Student: A tryptophan sits in a loop at this site on a DUF2948 domain-containing protein from Alphaproteobacteria, near a helix with both acidic and hydrophobic side chains.

The target sequence is: MDIIKLHLFGKDDEDYNVLSSLIQDAAVPISEIKFELIRKQFIIVCSRYVWENKVRNKESMRVVSGVCFDNVLKVKKKNFPPKNSQHILNFLTAKRKENYVELIFSGEIIIKLEGNMISFRIDDLNKEWPTIFSPSHNLN

The starting minibinder, of 72 residues, is: GLKPFNFTPKTSAREVYRAFAAALSTYLSMTDPEERRAYREELLENMEEAAKKNKAAEKFFRIYEDFLRNDQ

The predicted pose of the binder on its target:
């Protein structure tokens, strides 16, 4: 079944509300989070739930998406898991403020992106599941 | 028929997304060409009207509009 591929650029408060709704409950492996300081870009790759495809089982309703935040000067983290873990974060919401964006995950984990006028792009990618965040490929 | 979206300016982006996504899921599941085409045309009209009333609906409509207008 063909799916609608998401491509969205945003910068204002309503754009961030739209982003938050699109990536609610997205699975974000900590290995897929990167800050490119020289490029001023903060990048996450996530498995987001595509509510348009609700007739499929839960796993087939997810797609791999990239979210790139631009104009990021500094990144701060609260309650972030140890970098050597294979932790997968559960995304809750993105909140825009004047000089920063907060990315809020379950477990009181917060990534704070500091910068001026932080904008974002979100794009659905080709379907290639990183094996570490697809629950169907792991036995436990 | 497809019911119009009954949004206000205060309807949240999450509520708009879930409503649009539900209608899109129905559309994507349809197999009869005539029923699918009629539904698509009605869905486009309803989304466009919703976009006049709600900022999130406007942004979501821009995401889906090209797909719906050009779907085979």
């Amino acid at each position: 079944m063909d799916i609608i591929k998401l491509h969205l650029f945003g910068k204002d408060d309503e754009d961030y509300n739209v982003l938050s709704s699109l990536i609610q409950d997205a699975a974000v492996p900590i290995s897929e989070i990167k800050f490119e300081l020289i490029r001023k870009q903060f990048i996450i790759v996530c498995s987001r739930y595509v509510w348009e495809n609700k007739v499929r089982n839960k796993e087939s309703m997810r797609v791999v998406s990239g979210v790139c935040f631009d104009n990021v000067l500094k990144v701060k983290k609260k309650n972030f898991p140890p970098k050597n873990s294979q932790h997968i974060l559960n995304f809750l919401t993105a909140k825009r403020k004047e000089n920063y964006v907060e990315l809020i995950f379950s477990g009181e984990i917060i990534i704070k992106l500091e910068g001026n006028m932080i904008s974002f792009r979100i794009d659905d990618l080709n379907k290639e599941w990183p094996t570490i965040f697809s629950p169907s490929h792991n036995l436990n | 028929g497809l019911k119009p979206f009954n949004f206000t300016p205060k309807t949240s982006a999450r509520e708009v997304y879930r409503a649009f996504a539900a209608a899109l899921s129905t559309y994507l599941s349809m197999t009869d060409p005539e029923e699918r085409r009629a539904y698509r045309e009605e869905l486009l009209e309803n989304m466009e009207e919703a976009a006049k009333k709600n900022k999130a609906a406007e942004k979501f409509f821009r995401i889906y509009e090209d797909f719906l207008r050009n779907d085979q």

How do they meet?

Tutor: All structures and binding effects here come from prediction, not measurement. Binder helix 1 lies against that tryptophan, W51, and the target's Q24 and E52. Helix 3 reaches from the target's acidic D12, E14 and D15 to its hydrophobic I4, L6 and L8. Each mutant is compared with the best design so far, the reference.

Student: Binder R18, in helix 1, hydrogen-bonds to target Q24 and rests against W51. What does R18K do?

Tutor: It scores above the start and becomes the reference. The lysine makes no lasting contact with the target, so the contacts don't explain the gain.

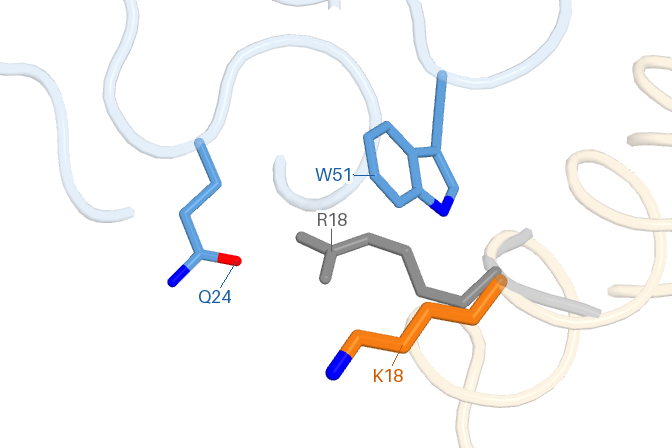
R18K beside target Q24 and W51, with the old side chain gray, the new one orange and target residues blue. Only one of the repeated predictions is pictured each time, with dashes for its possible hydrogen bonds; the text counts only contacts that most of the models share.

Student: In helix 2, binder R36 just grazes target M1. What about R36E?

Tutor: That comes out behind in the prediction. The glutamate finds no steady partner, and the charge reversal may sit poorly near an acidic site.

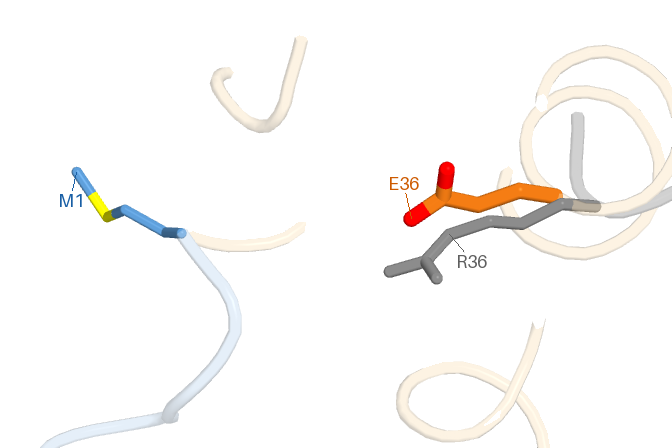
R36E with target M1.

Student: Binder A21, in helix 1, nestles against target W51 and E52. How does A21Q fare?

Tutor: It is a large predicted loss, and the binder can't be placed reliably. Perhaps the longer side chain is hard to accommodate among its present neighbors.

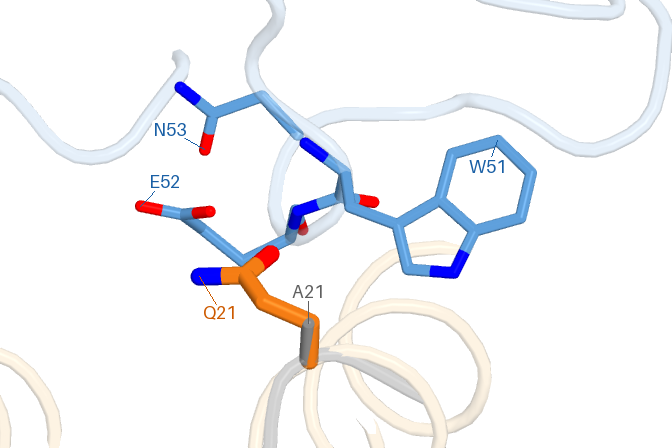
A21Q laid onto the earlier pose, with target W51, E52 and N53.

Student: And F60P, where the helix 3 phenylalanine covers target V18 and L22?

Tutor: It scores far below the reference, with no dependable binding arrangement. Proline removes the aromatic ring and probably distorts the helix too.

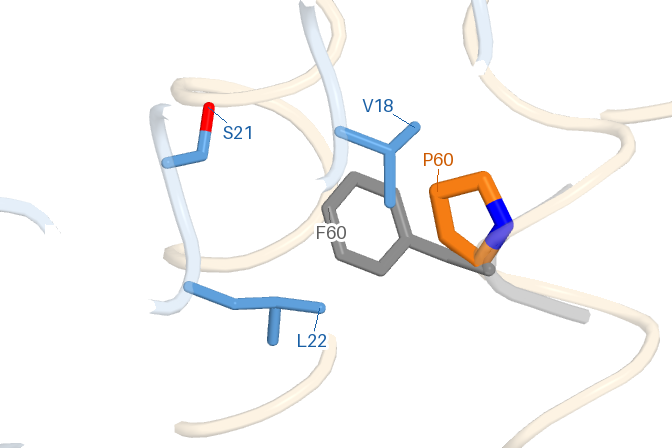
F60P laid onto the earlier pose, with target V18, S21 and L22.

Student: Next door, binder K59 forms salt bridges with target D12 and D15 and lies along E14, D15 and V18. What happens with K59R?

Tutor: The prediction is about level, so lysine stays. Arginine keeps both salt bridges and the packing on E14 and V18, suggesting that either positive side chain serves.

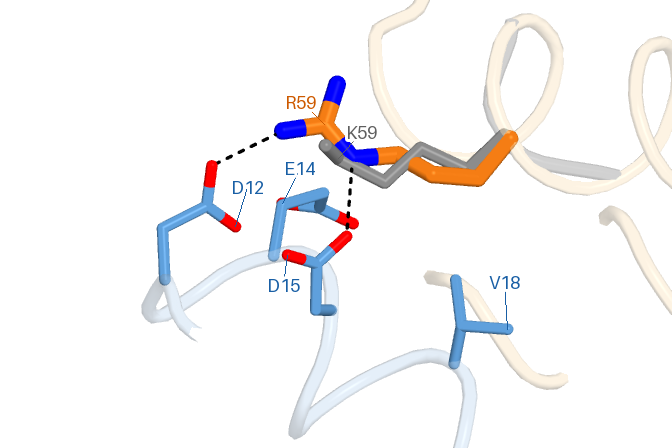
K59R with target D12, E14, D15 and V18.

Student: What if K59L replaces that same salt-bridging lysine?

Tutor: That is expected to reduce affinity sharply. Leucine still touches target E14, D15 and V18, but cannot form salt bridges. Binder K55 picks one up with D12, apparently too little to replace the charge at position 59.

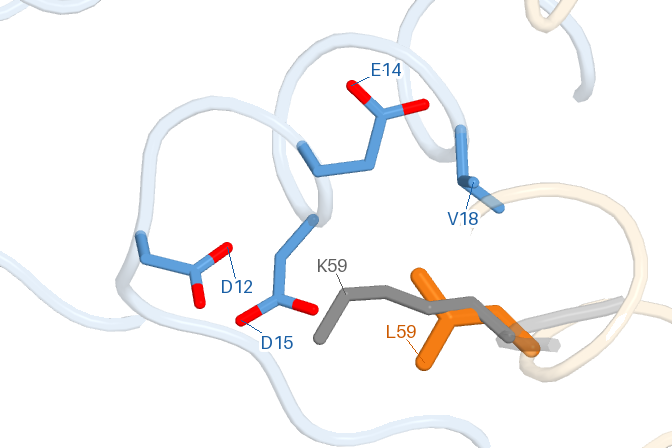
K59L with target D12, E14, D15 and V18.

Student: Binder L24, in helix 1, leans on target I4 and E52. How about L24R?

Tutor: It is computed to be strongly unfavorable, leaving the binder's placement uncertain. Although target E52 is acidic, this spot probably needs compact hydrophobic packing more than a charge partner.

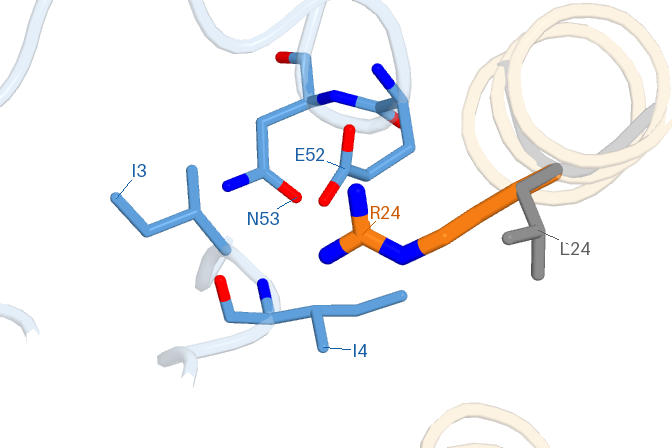
L24R laid onto the earlier pose, with target I3, I4, E52 and N53.

Student: Binder Y17, in helix 1, contacts target S21, L22, W51 and E52, and hydrogen-bonds to E52. What does Y17G do?

Tutor: It comes out ahead in the prediction and joins K18 in the reference. Glycine only brushes target S21. Binder L28 gains contact with E52, while binder Y64 loses its hold on E52 and binder R14 loses a backbone hydrogen bond with S21. The contacts don't readily explain the gain, though removing the ring might let helix 1 settle differently.

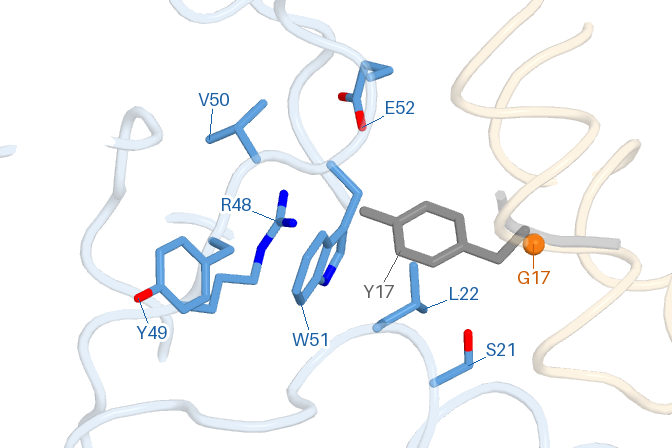
Y17G with target S21, L22, W51, E52 and nearby residues.

Student: Binder A56, in helix 3, touches target E14. And A56P?

Tutor: A large predicted loss follows. Proline still touches E14, but binder R14 slips off target S21, and binder D71 approaches the like-charged target D2. Proline may strain the helix and shift the fit.

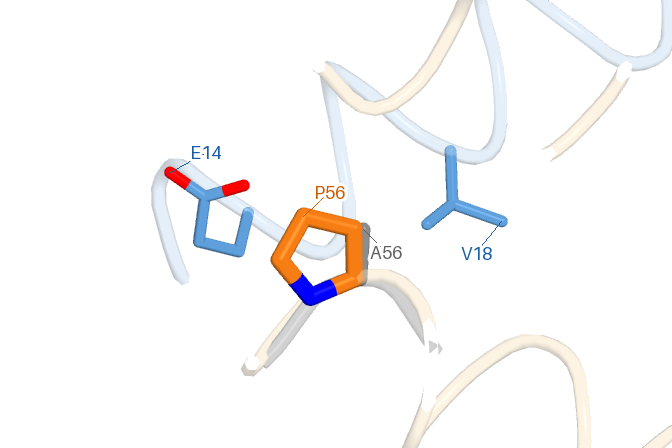
A56P with target E14 and V18.

Student: In helix 1, binder R14 now lies against target S21 and Q24, hydrogen-bonding to Q24 and the L92 backbone. What comes of R14H?

Tutor: The mutant falls far behind in the prediction. Histidine retains only the Q24 hydrogen bond, probably lacking the reach to get to the target strand at L92.

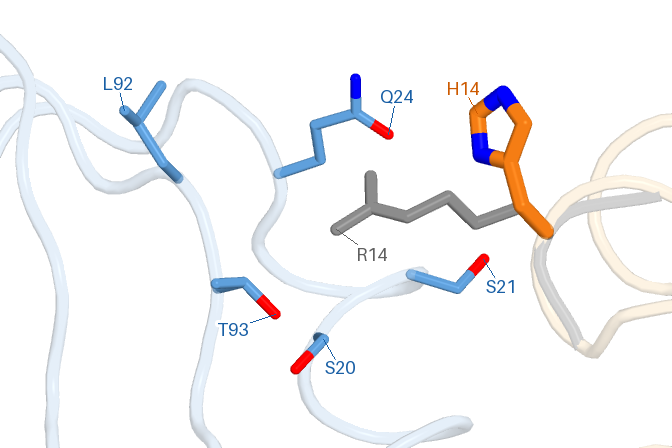
R14H with target S20, S21, Q24, L92 and T93.

Student: Back at binder A21, against target W51 and E52, what does A21S give?

Tutor: It scores far below the reference. Serine keeps both contacts, yet binder R14 loses its packing on target S21 and Q24 and its bond to L92. A hydroxyl so near the backbone may alter how helix 1 sits.

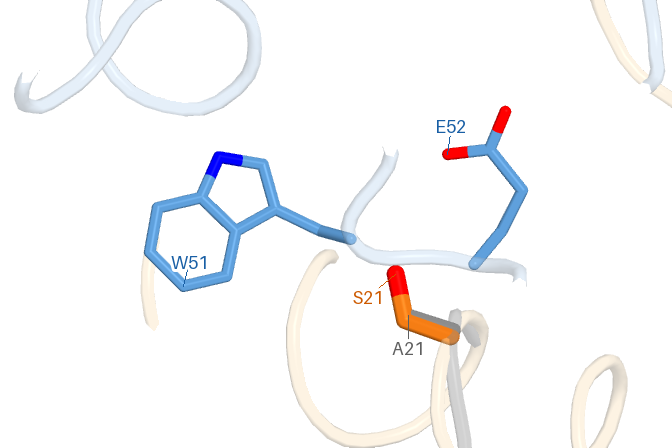
A21S with target W51 and E52.

Student: And A21H, facing the same target pair?

Tutor: This is computed to be very unfavorable, and no convincing complex emerges. A rigid ring may fit badly against the loop.

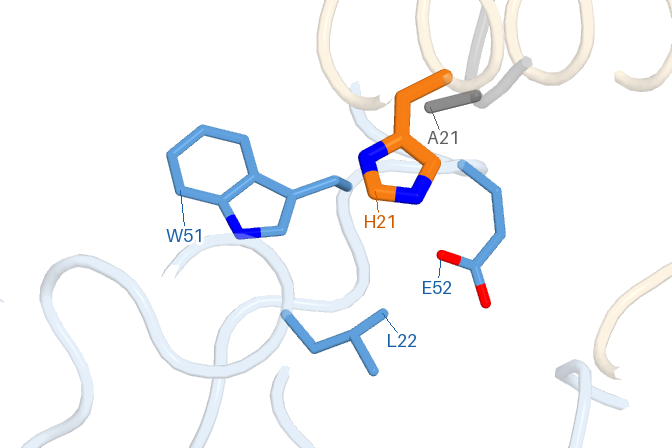
A21H with target L22, W51 and E52.

Student: One helical turn along, binder S25 lightly touches target E52 and K54. What about S25H?

Tutor: Affinity is expected to drop steeply, and the binding geometry is unresolved. Histidine may be too bulky this close to the loop.

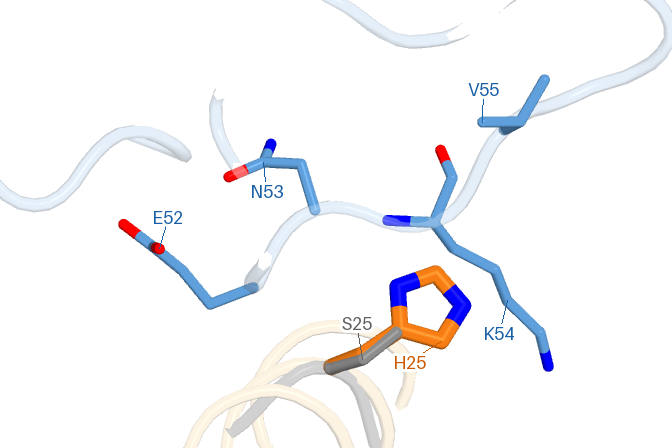
S25H laid onto the earlier pose, with target E52, N53, K54 and V55.

Student: How does R14V do, replacing the arginine that spans target S21, Q24 and L92?

Tutor: It is another large predicted loss. Valine merely skims target S21 and makes neither hydrogen bond. Like histidine, it points to a need for length and a polar tip.

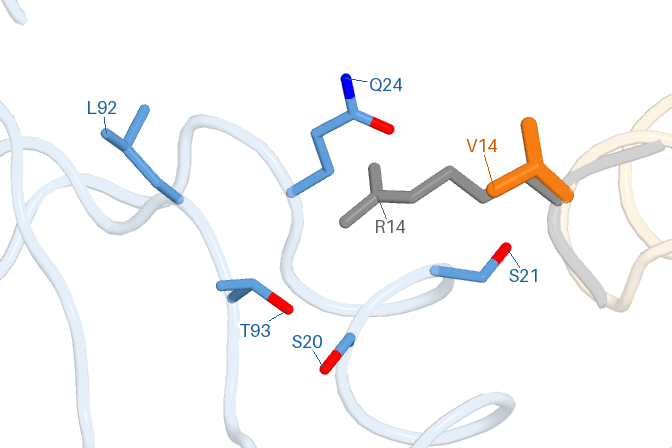
R14V with target S20, S21, Q24, L92 and T93.

Student: And S25N, at the serine that grazes target E52 and K54?

Tutor: That comes out far behind in the prediction. Asparagine hydrogen-bonds to the backbone of target W51, N53 and K54 and lies against the latter two. However, binder R14 loses packing on target S21 and Q24, and binder L28 leaves E52. The new bonds may come at the expense of the wider fit.

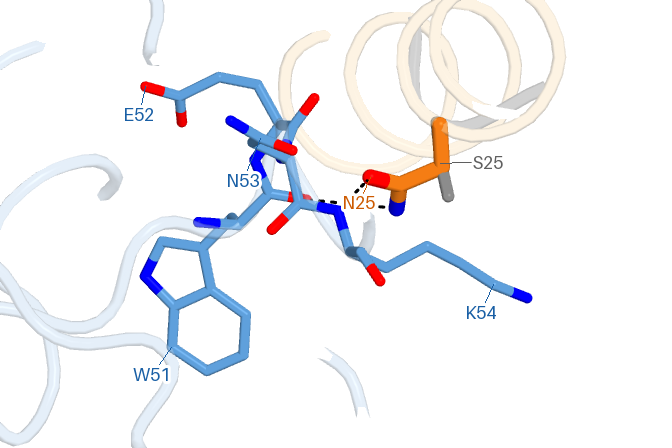
S25N with target W51, E52, N53 and K54.

Student: Binder K18 has no stable target partner, and A21 touches target W51 and E52. What do K18R and A21Q do together?

Tutor: The pair is expected to enhance affinity, and both enter the reference. Arginine hydrogen-bonds to target Q24 and to the side chain and backbone of S21, and rests on W51. Glutamine keeps alanine's contacts. A21Q fares badly alongside binder Y17 and K18, so context seems to matter. Glycine at 17 may make room, but neither new replacement can be credited alone.

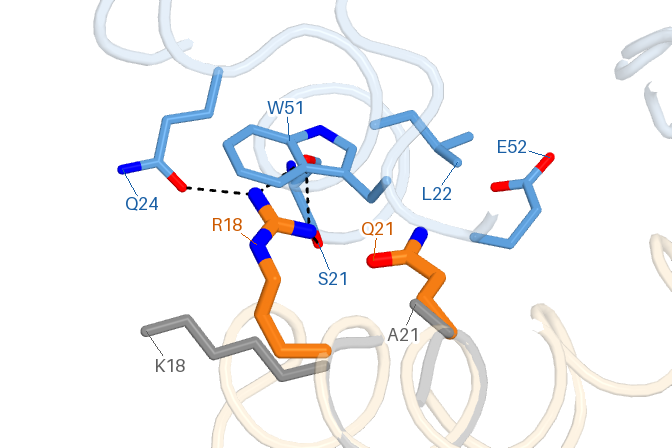
K18R and A21Q with target S21, L22, Q24, W51 and E52.

Student: Binder Q21 now meets target W51 and E52, while binder F60 covers V18 and L22. What about Q21A with F60L?

Tutor: Together they score far below the reference. Both new residues keep those partners, but binder R18 loses a hydrogen bond to target S21, and binder L28 loses E52. Leucine may fill the hydrophobic patch less well, though the two effects can't be separated.

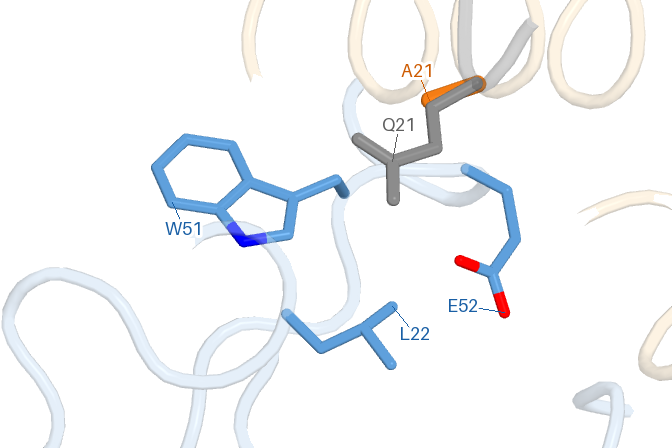
Q21A with target L22, W51 and E52.

Student: Binder R18 engages target S21, Q24 and W51, and binder A56 touches E14. How does R18E with A56N fare?

Tutor: It is computed to be highly unfavorable, with no trustworthy placement. Glutamate cannot donate arginine's hydrogen bonds, and asparagine suits a helix less than alanine does. Either or both could be responsible.

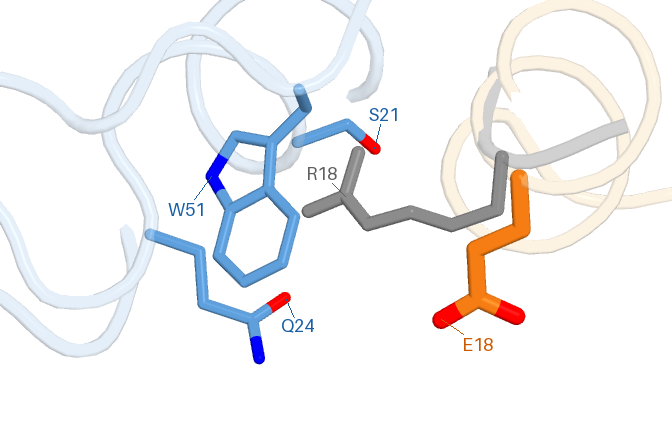
R18E with target S21, Q24 and W51.

Student: And Q21N, shortening the side chain that lies on target W51 and E52?

Tutor: The predicted loss is large. Asparagine keeps that packing and hydrogen-bonds to the backbone of both residues, while binder L28 and Y64 gain loop contacts. But binder R18 loses its hydrogen bonds to target S21 and Q24. As with S25N, gripping the loop may pull helix 1 from its other partners.

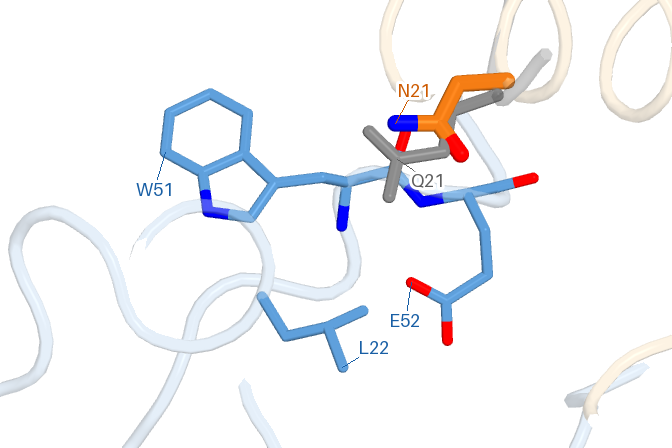
Q21N with target L22, W51 and E52.

Student: Which design is best overall?

Tutor: The one carrying Y17G and A21Q, with position 18 back at its original arginine. It scores far above the start, and its interface is predicted with confidence.

Its sequence is: GLKPFNFTPKTSAREVGRAFQAALSTYLSMTDPEERRAYREELLENMEEAAKKNKAAEKFFRIYEDFLRNDQ

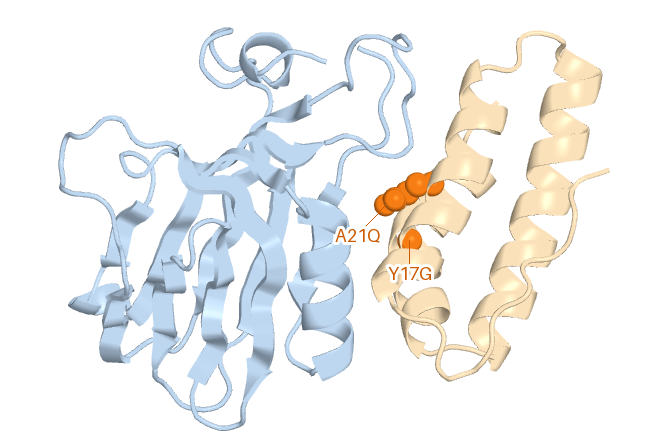
The final complex, target pale blue and binder pale orange, with side chains that differ from the start as orange spheres.

Student: So what does this target want from a binder?

Tutor: On helix 1, the predictions favor arginine at 14, reaching target Q24 and the strand at L92 and T93. Around target W51 and E52, they favor glycine over tyrosine at 17 and, in that setting, arginine at 18 paired with glutamine at 21, followed by leucine at 24 and a small serine at 25.

On helix 3, they favor a positive charge at 59 for target D12 and D15, and retain phenylalanine at 60 over V18 and L22. Binder I63, Y64 and F67 cover the target's I4, L6 and L8, though no replacement tests them.

They disfavor proline in helix 3, shorter side chains at 14, arginine at 24, glutamate at 36, serine at 21, and histidine or asparagine at 21 or 25. Extra hydrogen bonds to the target loop bring no predicted benefit when the arginines of helix 1 lose their contacts.